The starting design is an antibody Fv directed at tRNA (guanine(46)-N(7))-methyltransferase from Cytomitobacter. All structures and binding effects here are model predictions, and experiments might show something different.

Target sequence: MTWTCGRSRKLKNNLAKNCEKNICNNENIRDVINNIPKEKKLCLDIGFGSGASVMQTLKDENTVVVGCEIFKPAILQTLMSVNDNSKVFLFMSFIDDLIKKIPSCSFDEIKMLCPDPWPKYKHRMRRCYNIYNFDLKIARILKGKGKFIMASDISEMTLNMVKLFDSPIFNIECNKYTDYDSCPHKTDYCRKGFRAGRDVNEMISIKAI

Starting design: VH: EVQLVESGGGLVQPGGSLRLSCAASGFTFSKSNIHWVRQAPGKGLEWVGLISAKSQSTIYDPKFQDRATISADNSKNTAYLQMNSLRAEDTAVYYCARQTLDYLGYWGQGTLVTVSS VL: DIQMTQSPSSLSASVGDRVTITCRASRDIVEVLNWYQQKPGKAPKVLIYYADKLIEGVPSRFSGSGSGTDYTLTISSLQPEDFATYYCLQGKDYPWTFGQGTKVEIK

Predicted complex (target, then binder):
């Protein structure tokens, strides 16, 4: 699904063409990761949507964000919002396809925040939830003591992820947030969930090895 | 402490079958992947296959797929390897191992299967 | 299937020697490469995972290196207890596949 609206469509198309060159080539992800200075904190944002979580993560000046998203308009919107492109590397890909190319022990932190329950959420979530050994694949690309943070306003999604990550590899912490102000994840989907009267359930999984 | 104990080895005639057990303790079996690895006398290690006790899904090396069956009983914390149509070259020590990340972190002591008339 | 070619098949060495064992994969395995040690009559024991990560309790004279298709296990100063057979294992794709093994013997 693409975003197109009347007169703003022409302006968006011109801005999108300028930003489209900045979408990273999936075949380059190893080189991208290997060229990031080791003193930097490296965060993977899976399904970052409109980029609110990316922008929140970038508030830490020492952090570099690698983003993975299948919806091109969301990628372009995020690129247009970023002031310092040297801290953001965005890939248009399903995560399972991208993981195959990511070196082991690459990330300090991996986020999958408030996956969209709307028309496209099943496509993304079905690929993530149905990825064979997703917990092991995440564990491989995390550094030691790195963490995987998953949150959703659909409690069943978080619960199923807790069941998947329940193994000796991870120490799991679960949190519930009942309003936007108390929720550490400032995404559009969290806000919509709270406005609809839903809570946000969070799993933090810390790699024990 | 993590333990894996294989049993069910012994002498089997050619054309026969084996059913090996891997009794597990000291970890949550129902959340684990259990692998079977064998080693013929004086030879190298050979991966046979695995089972995810969580999903009950199995994966085999293709060379065994037609005659090997791996299963798991979560109520008994036990994995099994059934092999049929045995030949002399199936003579080996059979190991079970628990997967940690992408490696085999914990191994049983092995059980010897001898295929001989 | 990913073929793992391990070399040498055997070597003779003295205590204190530096020993190098190599393993080559038929395709890129993204450092999902493990090293195992096996002594006669015993089960294998993992030494290294993800090509260069040392298992807790394994002596620091063991190290691993490599990327892509080419990987190396090094024992910097061989000790009497290190005479064993060593195997690499790729865990990137199913079926998982071992190298043929390298027997390290006393000269």
């Amino acid at each position: 699904m693409t975003w197109t609206c009347g007169r703003s469509r022409k302006l968006k198309n011109n801005l999108a063409k300028n930003c489209e060159k900045n979408i990273c080539n999936n075949e380059n992800i190893r080189d991208v990761i290997n060229n990031i200075p080791k003193e930097k904190k490296l965060c993977l944002d899976i399904g970052f949507g409109s980029g609110a979580s990316v922008m929140q993560t970038l508030k830490d000046e020492n952090t570099v964000v690698v983003g993975c998203e299948i919806f091109k308009p969301a990628i372009l919107q995020t690129l247009m919002s970023v002031n310092d492109n040297s801290k953001v590397f965005l890939f248009m890909s399903f995560i399972d396809d991208l993981i195959k190319k990511i070196p082991s022990c690459s990330f300090d932190e991996i986020k999958m925040l408030c996956p969209d329950p709307w028309p496209k959420y099943k496509h993304r979530m079905r690929r993530c939830y149905n990825i064979y050994n997703f917990d092991l694949k995440i564990a491989r690309i995390l550094k030691g003591k790195g963490k995987f943070i998953m949150a959703s306003d659909i409690s069943e999604m978080t619960l199923n992820m807790v069941k998947l990550f329940d193994s000796p590899i991870f120490n799991i912490e679960c949190n519930k947030y009942t309003d936007y102000d108390s929720c550490p994840h400032k995404t559009d989907y969290c806000r919509k969930g709270f406005r609809a009267g839903r809570d946000v359930n969070e799993m933090i999984s810390i790699k024990a090895i | 402490e993590v333990q894996l104990v294989e049993s069910g080895g012994g002498l089997v005639q050619p054309g026969g079958s084996l059913r090996l057990s891997c009794a597990a303790s000291g970890f949550t079996f129902s959340k684990s992947n259990i692998h079977w690895v064998r080693q013929a006398p004086g030879k190298g290690l050979e991966w046979v296959g695995l089972i995810s006790a969580k999903s009950q899904s199995t994966i085999y090396d293709p060379k065994f797929q037609d005659r090997a069956t791996i299963s798991a009983d979560n109520s008994k914390n036990t994995a099994y390897l059934q092999m049929n149509s045995l030949r002399a070259e199936d003579t080996a020590v059979y190991y079970c191992a628990r997967q940690t990340l992408d490696y085999l972190g914990y191994w049983g002591q092995g059980t010897l299967v001898t295929v001989s008339s | 299937d990913i073929q793992m070619t391990q070399s040498p098949s055997s070597l003779s060495a003295s205590v204190g020697d530096r020993v190098t064992i190599t393993c080559r994969a038929s395709r890129d395995i993204v450092e999902v490469l493990n090293w195992y040690q096996q002594k006669p009559g015993k089960a294998p024991k993992v030494l290294i995972y993800y090509a260069d990560k040392l298992i807790e309790g394994v002596p620091s004279r063991f190290s691993g290196s490599g990327s892509g298709t080419d990987y190396t296990l090094t024992i910097s100063s061989l000790q009497p207890e290190d005479f064993a057979t060593y195997y690499c294992l790729q865990g990137k794709d199913y079926p998982w596949t071992f190298g043929q093994g390298t027997k390290v013997e006393i000269k």

Numbering runs sequentially along each chain, rather than by an antibody scheme. Binder residues are labelled VH or VL, and unlabelled residues belong to the target.

In the starting pose, VL D28 and VL E31 form salt bridges with R30, and the backbone of VL V30 hydrogen-bonds to S104. VL Y50 lies against S104, C105 and R140, with VL K53 also against C105. VL Y94 hydrogen-bonds to N133 and, like VH I59, rests on Y132. VH K54 hydrogen-bonds to the backbone of L164, while VH L101 nestles against I169, K207 and I209. Each trial edits the current lead, meaning the best design so far.

## Trial 1: VL position 31

Q: Consider VL E31→M in CDR-L1. Does it raise, lower or preserve predicted binding?

A: It lowers it sharply. The glutamate forms a salt bridge with R30, which uncharged methionine cannot do. The variant has no reliable pose, so the lost charge pairing is only a likely cause.

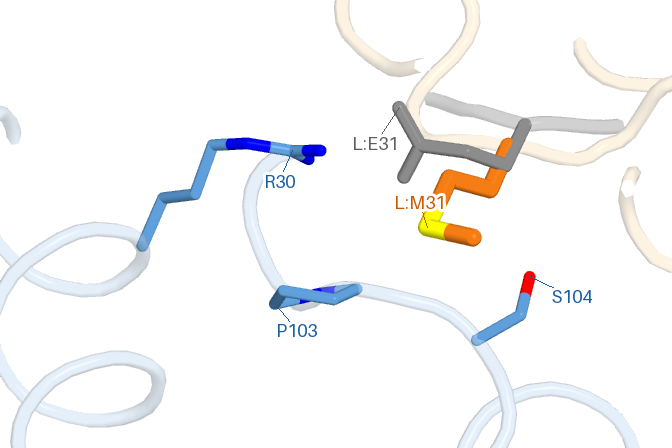
VL E31→M near R30, P103 and S104, with the old side chain gray, the new one orange and target residues blue. Dashes in these pictures mark polar contacts in a single prediction; the text goes by what most predictions agree on, which may be fewer bonds.

## Trial 2: VL position 30

Q: Would VL V30→K in CDR-L1 count as an affinity-maturing change?

A: No, predicted affinity erodes badly. The valine bonds to S104 through its backbone, which lysine could also do in principle, yet the variant cannot be placed with confidence. A long, positive side chain may be unwelcome near R30, K100, K101 and R140.

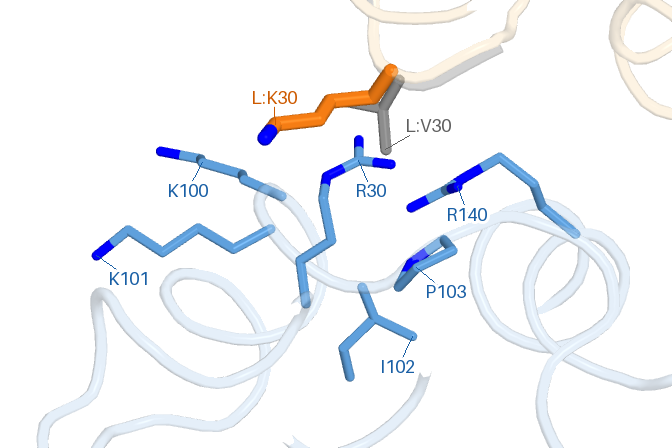
VL V30→K laid onto the earlier design's pose, with R30, K100, K101, I102, P103 and R140.

## Trial 3: VL position 91

Q: Would VL G91→S in CDR-L3 tighten or loosen the modelled grip?

A: Tighten it, and the variant becomes the current lead. Neither residue touches the target consistently, so contacts do not explain the gain. Serine is less flexible than glycine and might steady the loop.

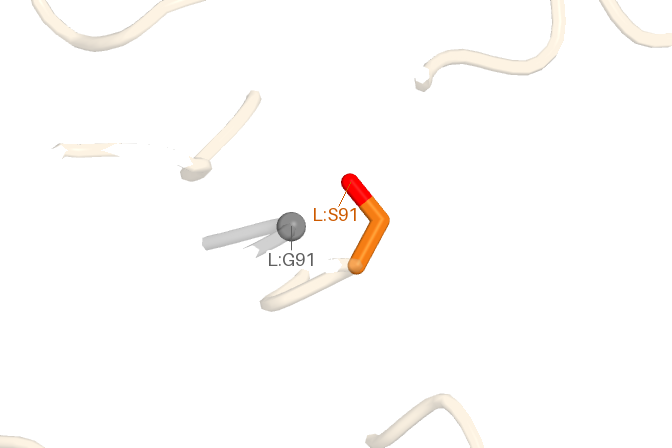
VL G91→S, with no target residue close enough to be drawn.

## Trial 4: VL position 50

Q: If VL Y50→P were adopted in CDR-L2, would it be worth keeping?

A: No, predicted binding declines steeply. The tyrosine lies against S104, C105 and R140, whereas the proline variant yields no dependable pose. Proline lacks the broad aromatic face that probably supports this patch, and it may also distort the loop.

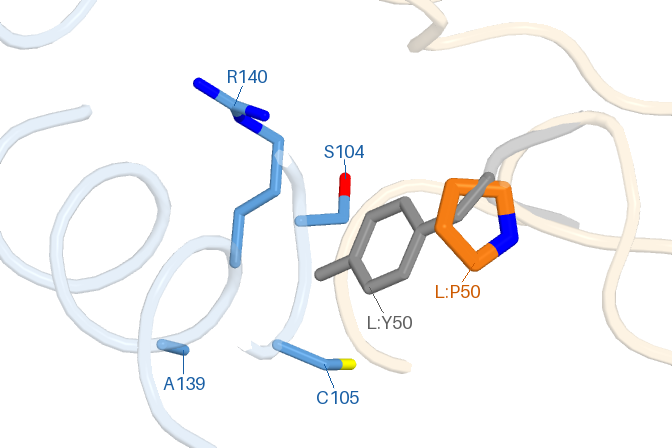
VL Y50→P laid onto the earlier design's pose, with S104, C105, A139 and R140.

## Trial 5: VL position 50

Q: What does VL Y50→E do to predicted binding?

A: It lowers it greatly. Glutamate could in theory pair with R140, but the pose becomes uncertain. Since proline and glutamate both fare poorly, the shared loss of the tyrosine's contact surface is the simplest inference.

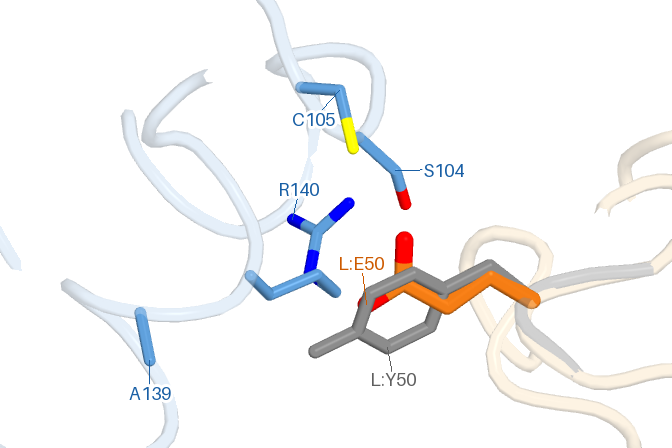
VL Y50→E laid onto the earlier design's pose, with S104, C105, A139 and R140.

## Trial 6: VL position 92

Q: Is VL K92→L in CDR-L3 expected to mature affinity?

A: Yes, predicted affinity improves, and the edit joins VL S91 in the current lead. The lysine has no lasting target contact, while leucine settles against K100. This plausibly trades repulsion between like charges for nonpolar contact with the stem of the target's lysine.

Changes elsewhere may contribute. VH N33 gains a hydrogen bond to N133, VH D102 meets R140, and VH K54 exchanges a bond to the K163 backbone for a salt bridge with D135.

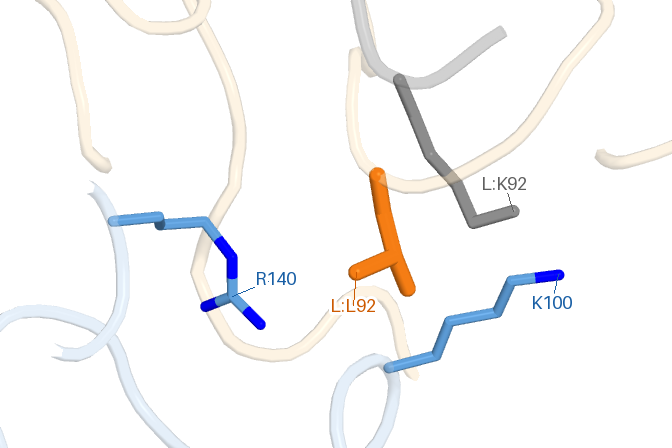
VL K92→L with K100 and R140.

## Trial 7: VL position 53

Q: Does VL K53→Q in CDR-L2 make the modelled grip tighter or looser?

A: Looser. The lysine only grazes C105, and glutamine makes no consistent contact. So small a difference hardly explains the decline, but it shows that removing a positive charge does not help everywhere.

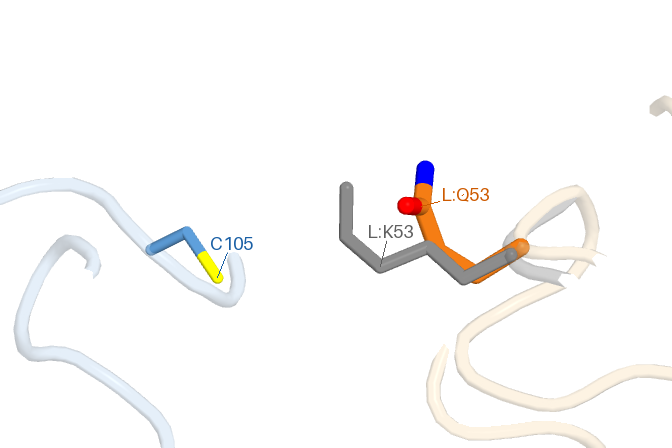
VL K53→Q with C105.

## Trial 8: VL position 31

Q: With VL S91 and VL L92 in place, would VL E31→M be worth adopting?

A: No, predicted binding falls heavily. The salt bridge with R30 gives way to a faint touch on S104. VH K54 returns from D135 to the K163 backbone, VH D102 loses its contact with R140, and VL D93 loses its contact with K100. A poor result in both backgrounds suggests that the acid matters.

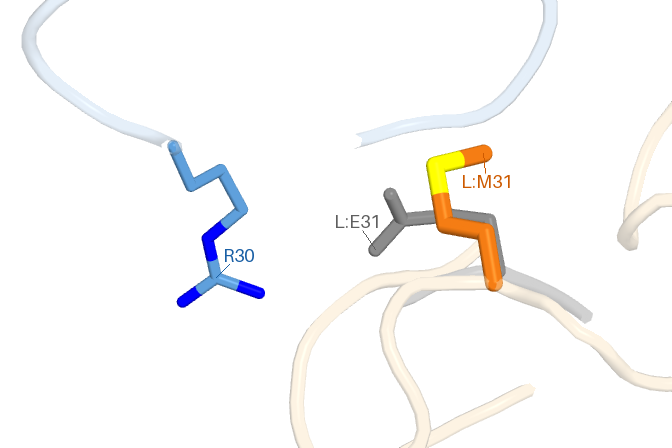
VL E31→M with R30.

## Trial 9: VH position 33

Q: Consider VH N33→D in CDR-H1. Is binding predicted to rise, fall or hold?

A: To fall, by a wide margin. The asparagine hydrogen-bonds to N133, whereas aspartate merely brushes Y132 and L136. A new contact between VL V30 and I102 does not compensate. Aspartate keeps the shape but loses the amide's hydrogen-bond donor, and its charge may sit poorly beside those largely nonpolar residues.

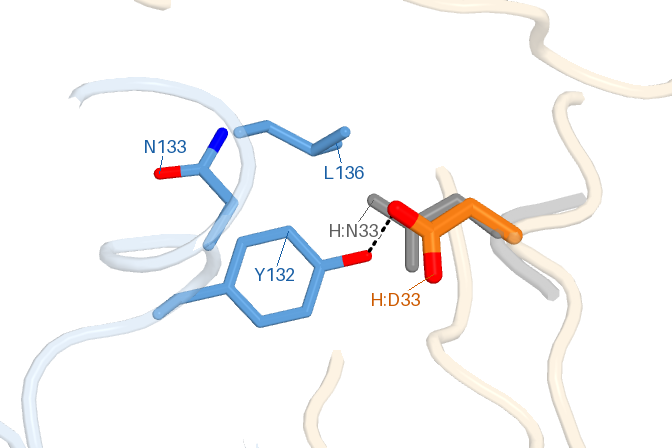
VH N33→D with Y132, N133 and L136.

## Trial 10: VL position 31

Q: Would VL E31→Y qualify as affinity maturation?

A: No, computed affinity erodes severely. Tyrosine still reaches R30, but with a hydrogen bond in place of the salt bridge, and the pose shifts. VL K53 gains contact with C105 and VL D93 bonds to Y132, while VH N33 loses N133 and VH K54 loses both D135 and the L164 backbone. A bulky, neutral ring appears to be a poor substitute for the acid.

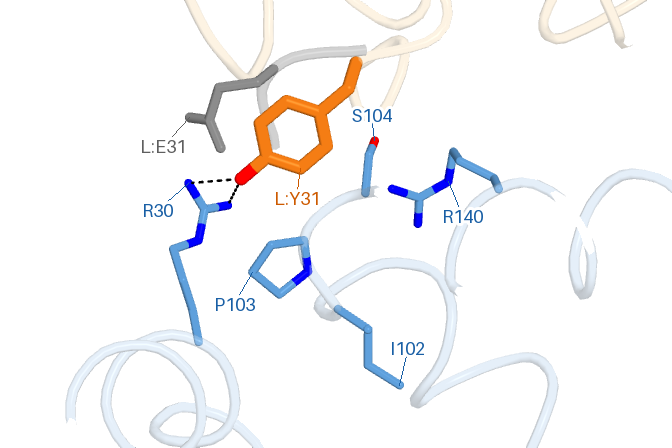
VL E31→Y with R30, I102, P103, S104 and R140.

## Trial 11: VL position 31

Q: Would VL E31→D tighten or loosen the predicted hold on the target?

A: Tighten it, so this edit is carried forward too. Aspartate keeps the charge on a shorter side chain and switches its salt bridge from R30 to R140. It also sits against S104, hydrogen-bonding to both its side chain and its backbone. This compact network probably accounts for the gain.

Elsewhere, VH K31 meets S167 and VH K54 trades D135 for the K163 backbone. The contacts of VH N33 with N133 and VL D93 with K100 drop away.

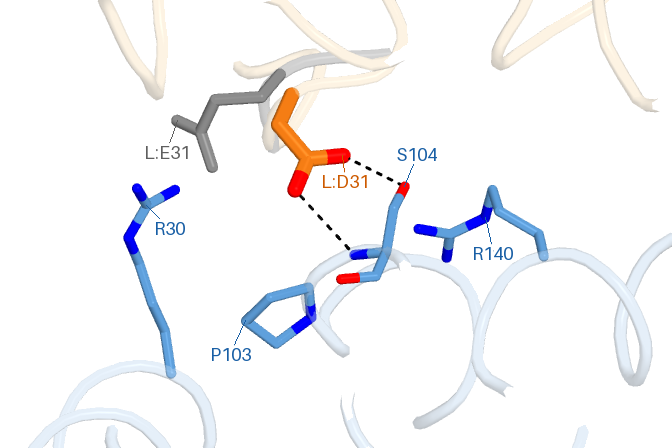
VL E31→D with R30, P103, S104 and R140.

## Trial 12: VL position 31

Q: If VL D31→Q were adopted, would it earn its place?

A: No, modelled binding declines sharply. Glutamine keeps none of the aspartate's interactions with S104 and R140, and VH K54 loses its bond to the K163 backbone. Polarity alone seems insufficient here: both acids fare far better than the neutral residues compared with them.

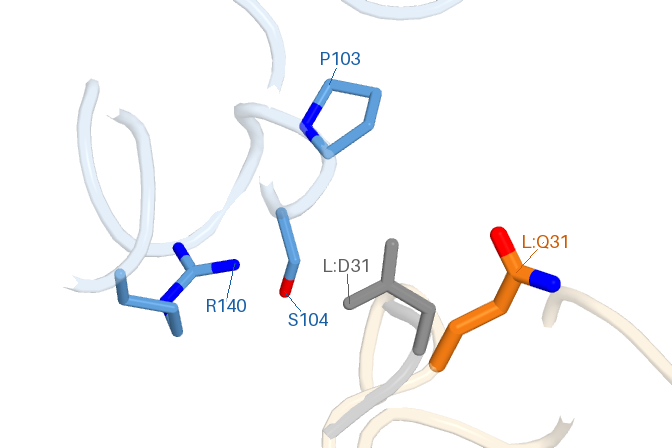
VL D31→Q with P103, S104 and R140.

## Trial 13: VH position 100

Q: Does VH T100→V in CDR-H3 raise, lower or preserve predicted binding?

A: It roughly preserves it, and the current lead stands. Threonine and valine have similar branched shapes, and each only skims I209. Swapping the hydroxyl for a methyl group apparently matters little at such a light contact.

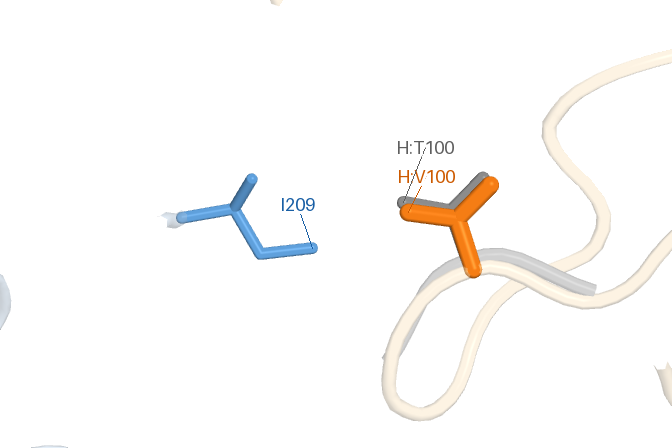
VH T100→V with I209.

## Trial 14: VL position 32

Q: Is VL V32→S in CDR-L1 an affinity-maturing edit?

A: No, predicted affinity erodes. Valine presses against R140, which the smaller, polar serine scarcely reaches. VL V30 gains contact with K100, but VL D93 loses a salt bridge to that residue and VH K31 leaves S167. The valine's nonpolar bulk probably helps support the arginine that pairs with VL D31.

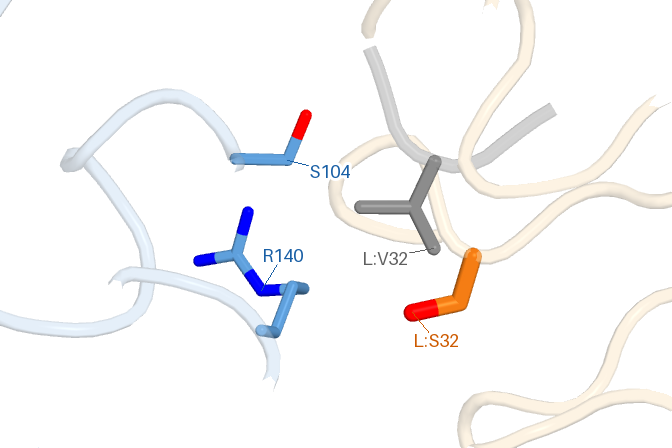
VL V32→S with S104 and R140.

## Trial 15: VH position 102

Q: Would VH D102→T in CDR-H3 tighten or loosen the computed grip?

A: Loosen it. Aspartate lightly touches L136 and R140, and threonine retains only the light touch on R140. These contacts explain little, though a negative charge near the arginine may help even without a salt bridge.

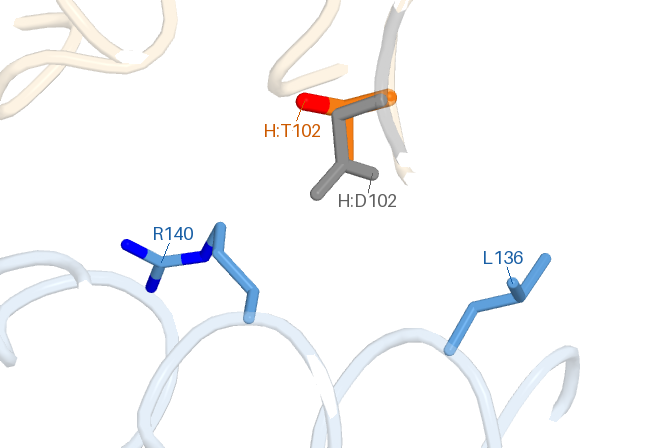
VH D102→T with L136 and R140.

## Trial 16: VL position 94

Q: Would VL Y94→H in CDR-L3 be worth keeping for binding purposes?

A: Not especially; predicted binding barely changes, and the tyrosine stays. Its hydrogen bond to N133 is replaced by histidine resting against Y132. The two interactions may be of similar value.

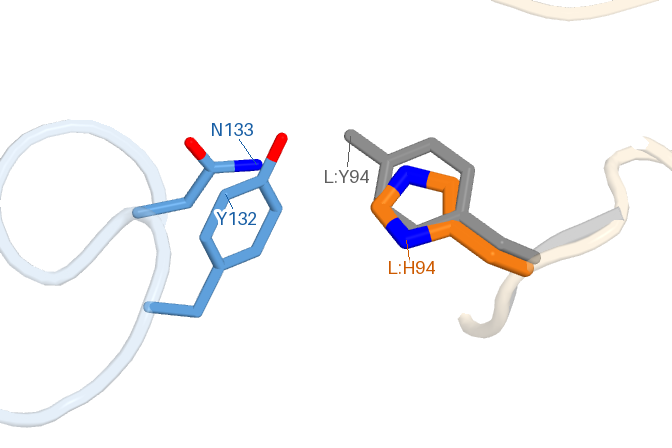
VL Y94→H with Y132 and N133.

## Trial 17: VH position 99

Q: Consider VH Q99→F in CDR-H3. Which way does predicted binding move?

A: Down, and a long way. Glutamine just grazes L136, while phenylalanine makes fuller contact with it and VH L101 gains contact with A139. The added contacts do not explain the loss. The large ring may crowd the base of the loop or remove a polar interaction within the antibody.

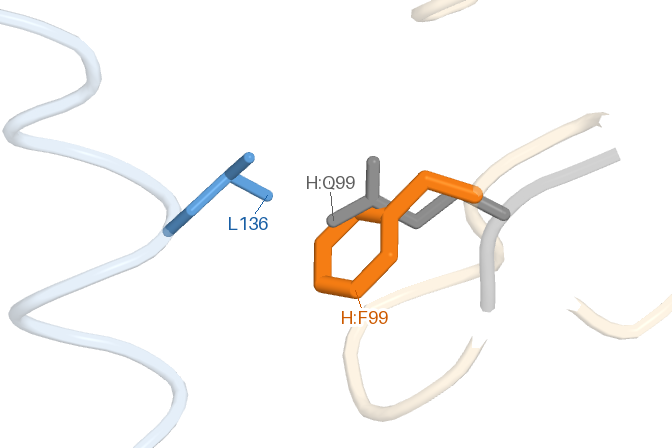
VH Q99→F with L136.

## The resulting design

The best design overall comes from trial 11 and carries VL G91→S, VL K92→L and VL E31→D. Its predicted binding is far better than the starting design's, and its interface is modelled with confidence.

Final design: VH: EVQLVESGGGLVQPGGSLRLSCAASGFTFSKSNIHWVRQAPGKGLEWVGLISAKSQSTIYDPKFQDRATISADNSKNTAYLQMNSLRAEDTAVYYCARQTLDYLGYWGQGTLVTVSS VL: DIQMTQSPSSLSASVGDRVTITCRASRDIVDVLNWYQQKPGKAPKVLIYYADKLIEGVPSRFSGSGSGTDYTLTISSLQPEDFATYYCLQSLDYPWTFGQGTKVEIK

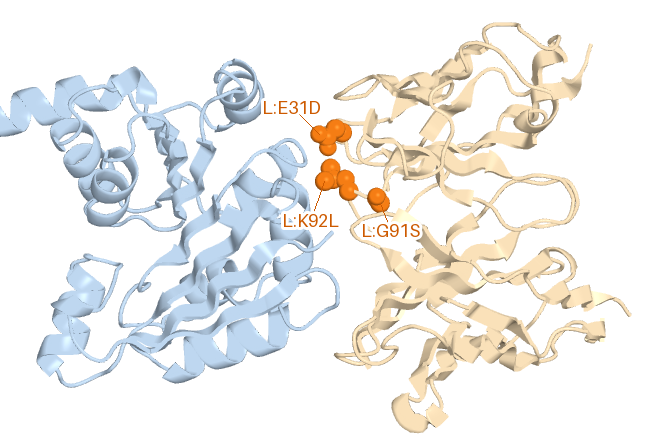
The whole final complex, with the target pale blue, the binder pale orange and side chains that differ from the start as orange spheres.

## What this target wants

The predictions favor a light chain that gathers around S104, C105 and R140. They call for an acid at VL 31, preferably the short aspartate, supported by nonpolar valine at VL 32 and aromatic tyrosine at VL 50. Lysine is preferred to glutamine at VL 53. Near K100 and K101, they favor uncharged, nonpolar side chains such as VL L92 and VL V30, with VL D93 supplying a salt bridge to K100. Serine is preferred to glycine at VL 91, despite having no steady target contact.

In the final heavy chain, VH K31 pairs with D166, VH K54 bonds to the backbones of K163, L164 and D166, and VH L101 covers I169 and I209. These positions, like VL D93, go unedited, so their importance is inferred from the pose alone. VH N33, VH Q99 and VH D102 are each preferred to the replacement tried, while VH 100 tolerates valine and VL 94 tolerates histidine.

The predictions argue against neutralizing VL 31, removing the ring at VL 50 and placing lysine at VL 30 or VL 92. They also disfavor serine at VL 32, an acid at VH 33, threonine at VH 102 and a bulky aromatic at VH 99, where extra contact comes with weaker predicted binding.